Side-chain swaps in a nanobody against sporulation protein YabP

The target is sporulation protein YabP from Alicyclobacillaceae.

Target sequence: MSDASVHHVQLENRQRAEITGVTSVESFDITEFTLTTSAGVLQVHGADLHMKHLDLESGHVIIEGLVTGMQYLPESKKKRGLTTRLKW

Starting nanobody, numbered sequentially along the chain: QVQLVESVGGLVQPGDSLRLSCAASGPTSRIKSIAWFRQVPGKEREFVSHIYIFGMTNYADSVEGRFTISRDSAKRTVYLQMNTLAPEDTAAYYCAADTGRGIKGRKPENFDSWGQGTLVTVSS

A model of the two together, with the target as the first chain:
Amino acid sequence: MSDASVHHVQLENRQRAEITGVTSVESFDITEFTLTTSAGVLQVHGADLHMKHLDLESGHVIIEGLVTGMQYLPESKKKRGLTTRLKW
Amino acid sequence: QVQLVESVGGLVQPGDSLRLSCAASGPTSRIKSIAWFRQVPGKEREFVSHIYIFGMTNYADSVEGRFTISRDSAKRTVYLQMNTLAPEDTAAYYCAADTGRGIKGRKPENFDSWGQGTLVTVSS
Repeated sequence: MSDASVHHVQLENRQRAEITGVTSVESFDITEFTLTTSAGVLQVHGADLHMKHLDLESGHVIIEGLVTGMQYLPESKKKRGLTTRLKW
Repeated sequence: QVQLVESVGGLVQPGDSLRLSCAASGPTSRIKSIAWFRQVPGKEREFVSHIYIFGMTNYADSVEGRFTISRDSAKRTVYLQMNTLAPEDTAAYYCAADTGRGIKGRKPENFDSWGQGTLVTVSS
């Protein structure tokens, strides 16, 4: 396996974000993903966002939809836990 | 505190099928994923399969194509359908839940609630 600590972001046409170095998905919905990465907490903003691929063993996440922004949050800033309309 | 109860396992012959269930109770809305692990005495716990709350599933290479994990949300129950069983599948099977912060991977330390375990024996 490649070095899981390496964090890359590839954004294609603002419609597909391929992200490596992901250690957890803190929260997500159709407008926002919050990911813990080896390079810090990354927040992805958009519309109609969905998780196309999730492999946390390799640290690889693909988000599709319309991406409107990405930002790294201060280490101490956290969102609430995962919120979803899905019931277990 | 989420509680998990596995169904009774069994003794089966090679080639047989067996379905395990894992019933969840308590604050189940906090569950991010439920997984099956298995353990042979003297060895480390081995990931078998898990299912995330949003429906995505993963399998260990050794069971892919033979085992299927599924969920019945109305019953708050996860199933492991084990087909084409072989002697190397003999183990104690545990269901486990991740109720912590965020979605995490398949390592045992990511799961904070565990069932009591159930023995599956495949003889020759």

All structures and binding effects here are computed predictions, and experiments might show something different.

1. The first variant carries F54Y in CDR2 of the starting design, our initial reference. Binder F54 rests against the target's F28, M51 and L54. The swap is predicted to weaken binding, and the complex cannot be modelled reliably. Tyrosine adds only a hydroxyl, so this site may have little room beyond the tip of the ring.

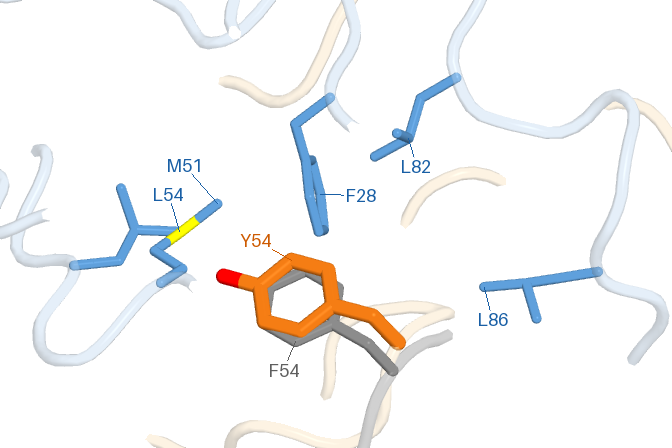
F54Y, with the old side chain in gray, the new one in orange, and target F28, M51, L54, L82 and L86 in blue. Here and below, any dashes link polar atoms that lie close in one sampled model; only those that persist from model to model count as bonds in the text.

2. Y52S in CDR2 comes with G102N in CDR3. Y52 lies against target L54, while G102 only grazes target V25 and E26. Together they are predicted to weaken binding. No dependable pose emerges, and the cost could come from losing the ring, adding a side chain at the glycine, or both.

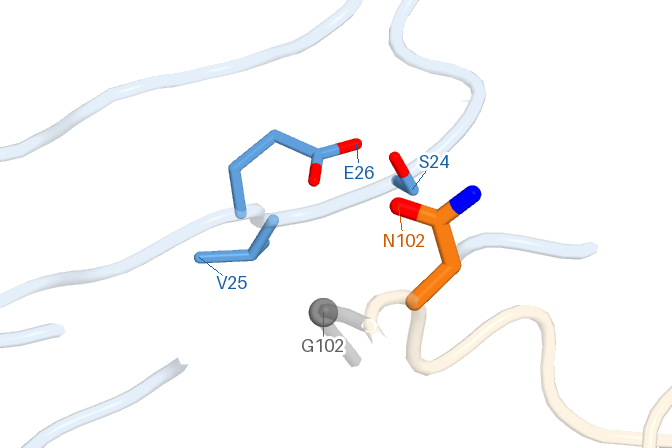
G102N overlaid on the reference pose, beside target S24, V25 and E26.

3. Next are I51F in CDR2 and G105M in CDR3. I51 has marginal contact with target W88, as G105 does with target L56 and E57. The prediction is that binding weakens, and the new side chains cannot be placed with confidence. Both swaps add bulk, so crowding at either site is plausible.

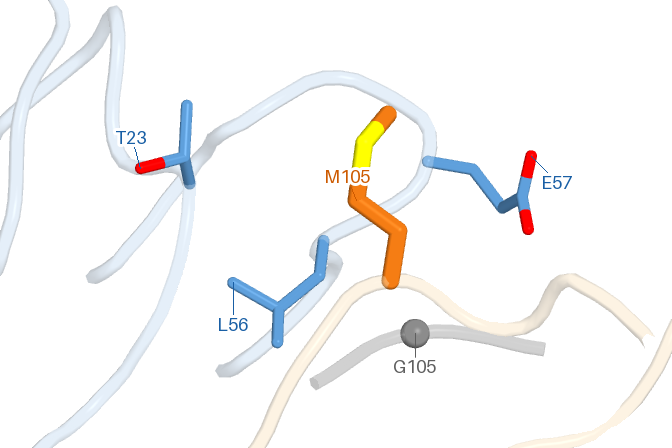
G105M near target T23, L56 and E57.

4. This variant combines T28I in CDR1 with R106K in CDR3. T28 brushes target W88, and R106 holds target E57 through packing, a backbone hydrogen bond and a salt bridge. Predicted binding is essentially unchanged, so the reference stays. I28 remains peripheral, while K106 keeps the packing and hydrogen bond without the salt bridge. That bridge seems dispensable, unless T28I offsets its loss.

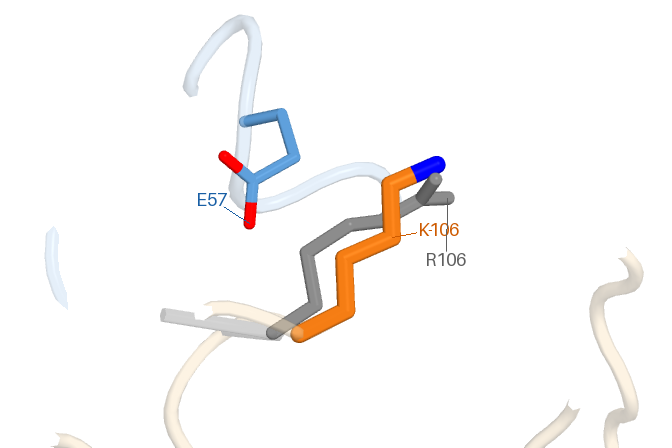
R106K beside target E57.

5. I103N changes a CDR3 residue that forms a backbone-to-backbone hydrogen bond with target V25 and packs against target V25 and L82. This swap is predicted to weaken binding, leaving the pose uncertain. Asparagine offers the same backbone groups, which suggests that the nonpolar side chain matters too.

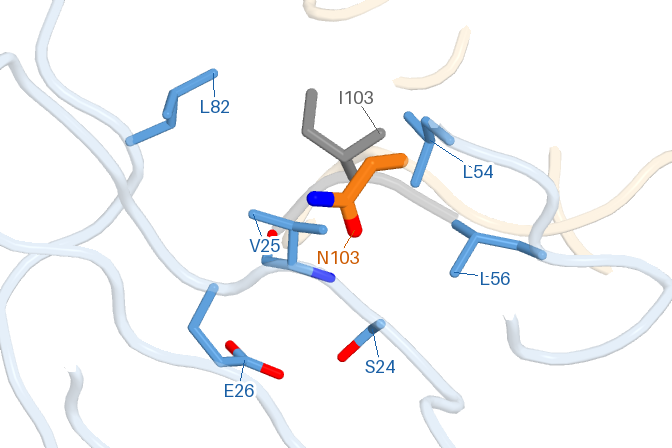
I103N overlaid on the reference pose, with target V25, L54, L56 and L82 among its neighbors.

6. I34L in CDR1 is paired with Y52I in CDR2. I34 contacts target W88, and Y52 contacts target L54. Binding is predicted to weaken, and there is no trustworthy structure to inspect. Both replacements are hydrophobic, so shape probably matters at one or both sites.

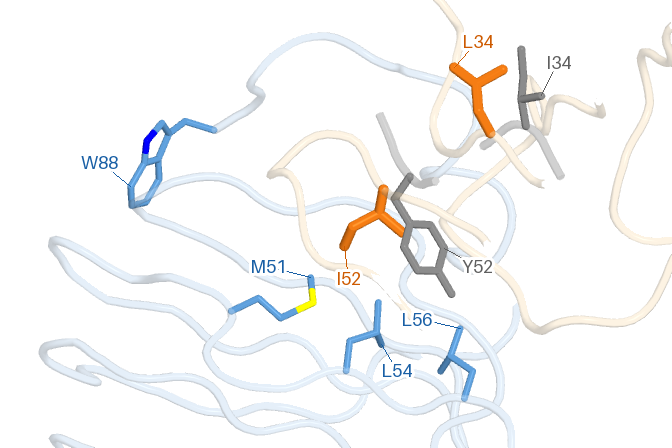
Y52I and I34L with target M51, L54, L56 and W88.

7. I103L and G105K both lie in CDR3. I103 pairs its backbone with target V25 and touches target V25 and L82, while G105 scarcely reaches target L56 and E57. The pair is predicted to strengthen binding, and this variant becomes the reference. L103 keeps both interactions with V25 but loses L82, and K105 now packs against target L56 and E57. Lysine's long stem and positive tip plausibly suit a leucine beside a glutamate, though neither swap can be credited alone.

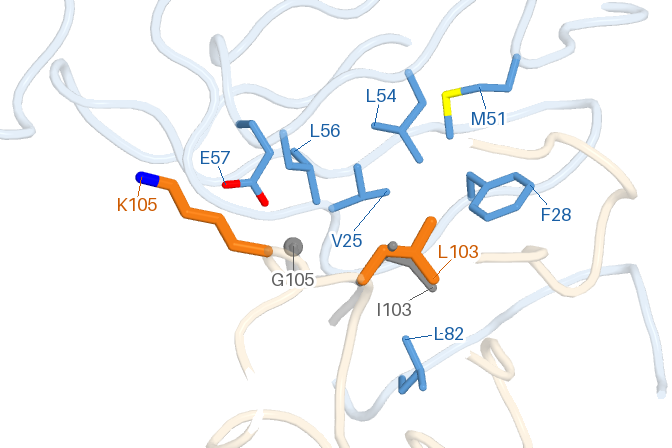
I103L and G105K among target V25, F28, M51, L54, L56, E57 and L82.

8. K104V alters the CDR3 residue between those two, which makes only glancing contact with target L56. Valine is predicted to weaken binding, and no clear pose results. The contacts do not explain this, although lost charge or a branched side chain's effect on the loop might.

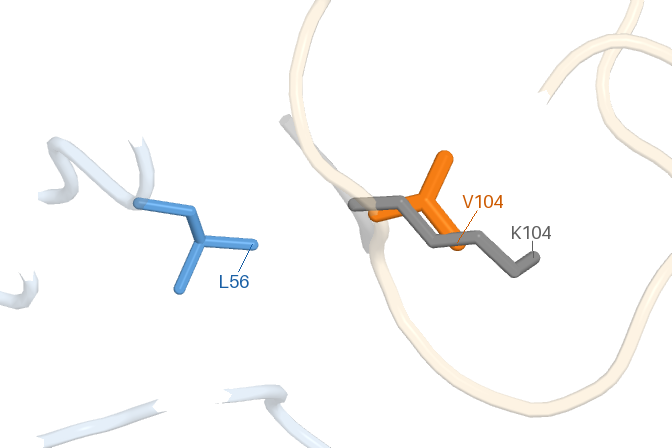
K104V near target L56.

9. K104R replaces the same lysine at the edge of target L56. Arginine is predicted to strengthen binding and is carried forward. It still only skims L56, but elsewhere binder I51 gains contact with target W88, and binder R101 with target G81. The benefit may be indirect, with a long, positive side chain influencing how the loop sits.

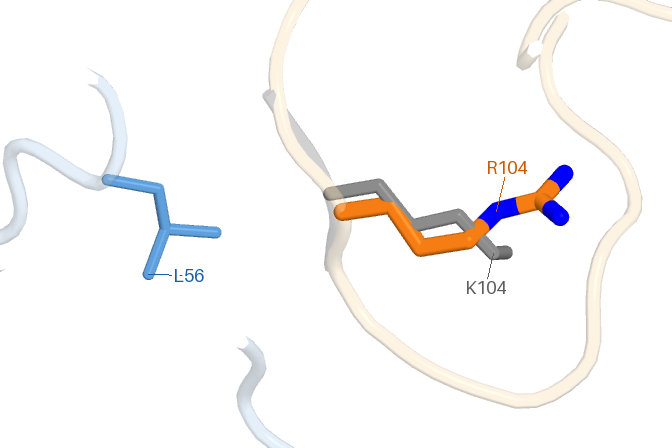
K104R near target L56.

10. Y52L changes the CDR2 tyrosine that leans on target L54, this time with no accompanying swap. It is predicted to weaken binding. L52 still touches target L54, and binder R101 gains a hydrogen bond to the backbone of target K79, but binder M56 loses target M51. The tyrosine may help position its CDR2 neighbors in a way leucine cannot.

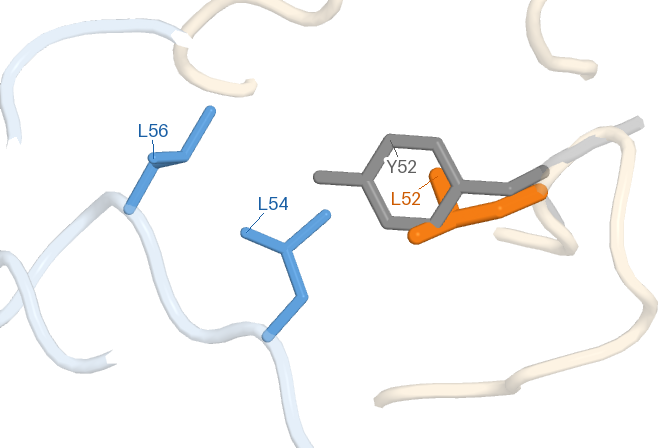
Y52L beside target L54 and L56.

11. Y52E is combined with R104K, a return to lysine. Y52 sits against target L54, and R104 lightly touches target L56. This variant is predicted to weaken binding greatly, and its geometry is unresolved. It undoes a favorable swap and also puts a negative charge beside a nonpolar side chain, so both changes probably contribute.

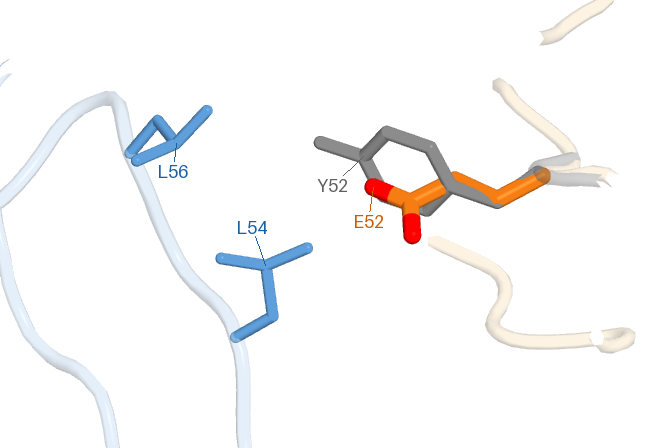
Y52E overlaid on the reference pose, near target L54 and L56.

12. I53L in CDR2 accompanies K105L in CDR3. I53 packs against target L86 and W88, and K105 against target L56 and E57. Binding is predicted to weaken sharply, with no reliable arrangement of the chains. Altered branching beside W88 or lost positive charge near E57 could be responsible, but the variant cannot separate them.

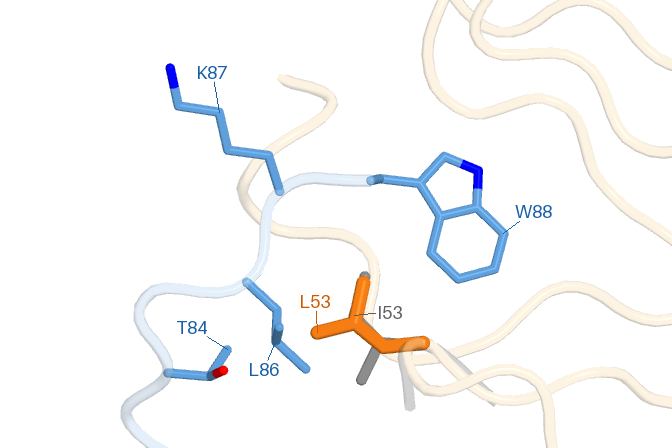
I53L overlaid on the reference pose, with target T84, L86, K87 and W88.

13. F54N replaces the CDR2 ring that contacts target F28, M51 and L54. The swap is predicted to strengthen binding and joins the reference. N54 retains only the F28 contact. Binder R101 shifts its packing from target G81 to K79, and binder I51 loses target W88. These contacts do not readily explain the gain. Taken with F54Y, the result suggests that a smaller residue fits this site more comfortably.

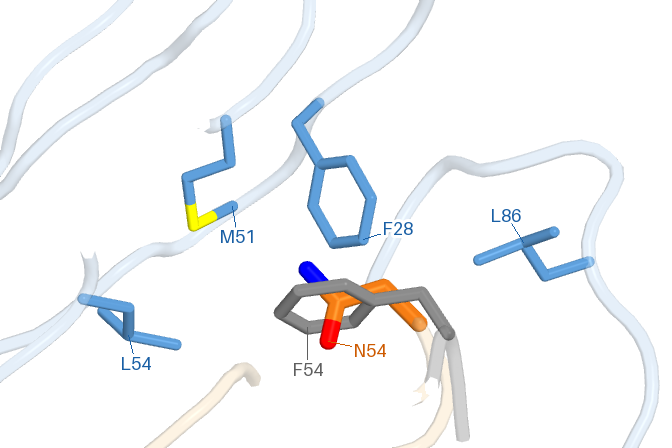
F54N with target F28, M51, L54 and L86.

14. M56L changes a CDR2 methionine that lies against target H53 and L54. Leucine is predicted to strengthen binding greatly, giving a new reference. Binder L56 spans the target strand across M51, K52, H53 and L54. Binder K32 moves from target L82 to T83, and binder I53 gains target T84. Binder R101 leaves target K79 and approaches the like-charged R80. A compact, branched side chain probably fits the strand better, enough to outweigh any repulsion.

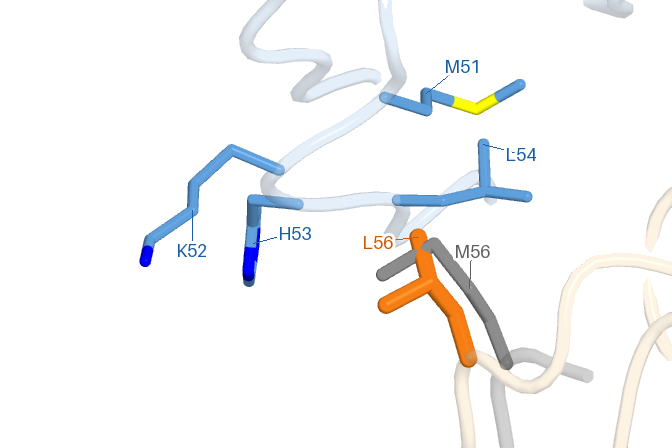
M56L alongside target M51, K52, H53 and L54.

15. L103N revisits the CDR3 residue whose backbone pairs with target V25 and whose side chain now touches target V25, F28 and L54. It is predicted to weaken binding severely, and no pose is well supported. As in variant 5, a polar amide appears poorly suited to these nonpolar neighbors.

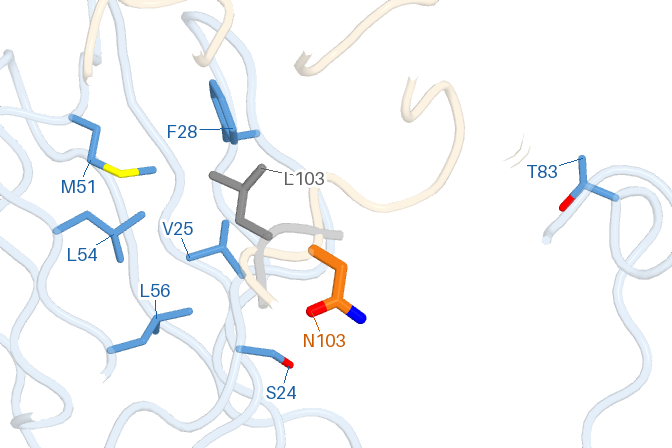
L103N amid target residues including V25, F28, M51 and L54.

16. G102F places a ring on a CDR3 glycine whose backbone hydrogen-bonds to target T83. The swap is predicted to weaken binding by a wide margin. F102 packs against target E26, K79 and G81. Binder Y52 gains target L56, and binder R101 pairs its backbone with target L82 and leaves R80. Binder K32 slips from target T83 back to L82, and binder I53 loses target T84. The added bulk seems to displace this target loop, at a cost the new contacts do not repay.

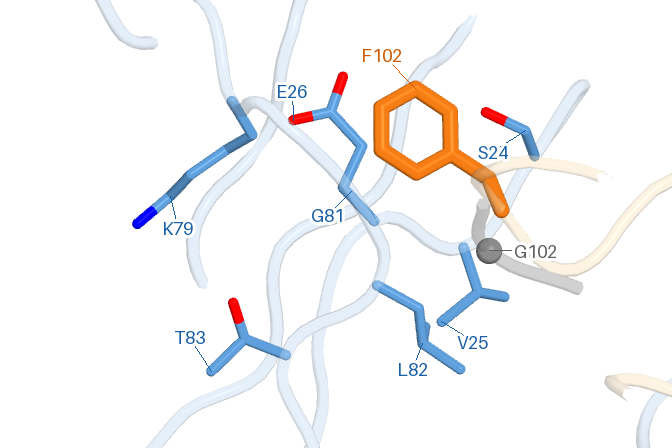
G102F with target residues including E26, K79, G81 and T83.

17. S29Q changes a CDR1 serine that has no consistent contact with the target. Predicted binding stays about the same, and the swap is not kept. Q29 finds no steady partner either, which probably explains the indifference. Binder R101 moves away from target R80 and hydrogen-bonds to the backbone of target K79, without evident benefit.

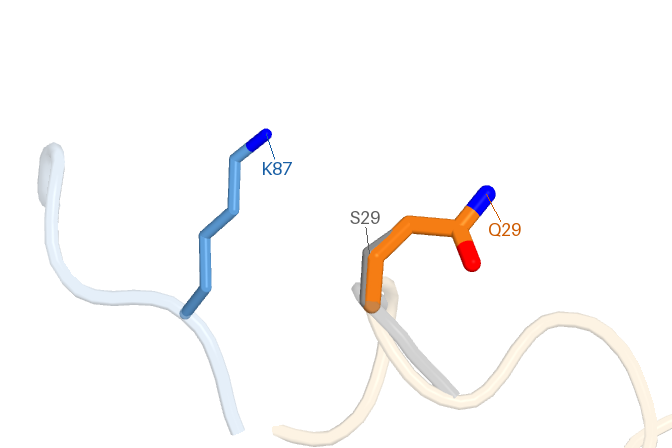
S29Q shown with target K87.

18. R106Y replaces the CDR3 arginine that rests on target E57 and makes a backbone hydrogen bond to it. Tyrosine is predicted to weaken binding greatly. Y106 preserves both interactions and adds a hydrogen bond to target D55, but binder K32 and I53 lose target T83 and T84, respectively, and binder R101 leaves target R80. Since lysine is tolerated in variant 4, positive charge or flexibility may matter beside these acidic residues.

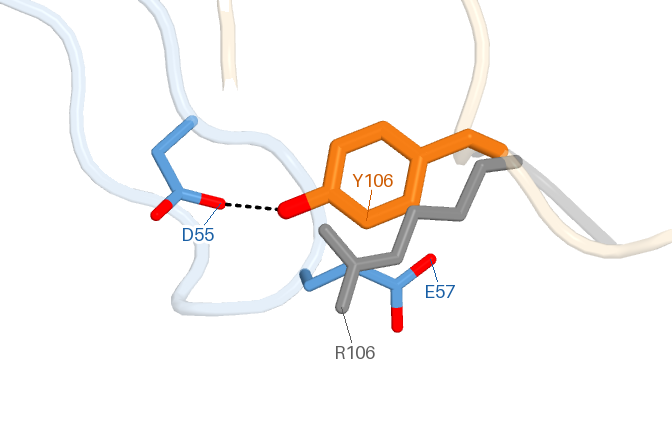
R106Y beside target D55 and E57.

The best design overall is variant 14, which carries F54N, M56L, I103L, K104R and G105K. It is predicted to bind far more strongly than the starting nanobody, and its interface is modelled with confidence.

Final sequence: QVQLVESVGGLVQPGDSLRLSCAASGPTSRIKSIAWFRQVPGKEREFVSHIYINGLTNYADSVEGRFTISRDSAKRTVYLQMNTLAPEDTAAYYCAADTGRGLRKRKPENFDSWGQGTLVTVSS

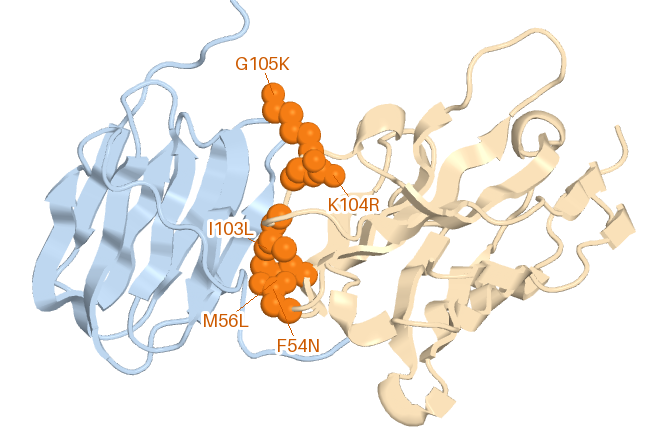
The whole final complex, with the target in pale blue, the binder in pale orange, and side chains that differ from the start as orange spheres.

Along the target's strands, the predictions favor well-fitted nonpolar side chains. Leucine at binder position 56 covers target M51 through L54, and tyrosine at binder position 52 is preferred to leucine against target L54. Binder position 103 calls for a hydrophobic residue such as leucine, which pairs its backbone with target V25 while touching target V25, F28 and L54. Binder position 54 is the exception, where the smaller, polar asparagine does better than either aromatic residue.

Near target D55, L56 and E57, the predictions favor long, positive side chains in CDR3: arginine at 104, arginine or possibly lysine at 106, and lysine at 105, although that position is never changed alone. At the target's C-terminal loop, binder I31, I34 and I53 surround W88 together with framework R71 and V78, while binder K32 and G102 engage T83. The predictions support leaving the W88 cluster intact, but its evidence comes only from paired swaps.

The changes they disfavor are asparagine at binder position 103, added bulk at 102, valine at 104, tyrosine at 54 or 106, and loss of the tyrosine at 52. Against this target, they appear to favor suitable size, shape and charge over simply adding contacts.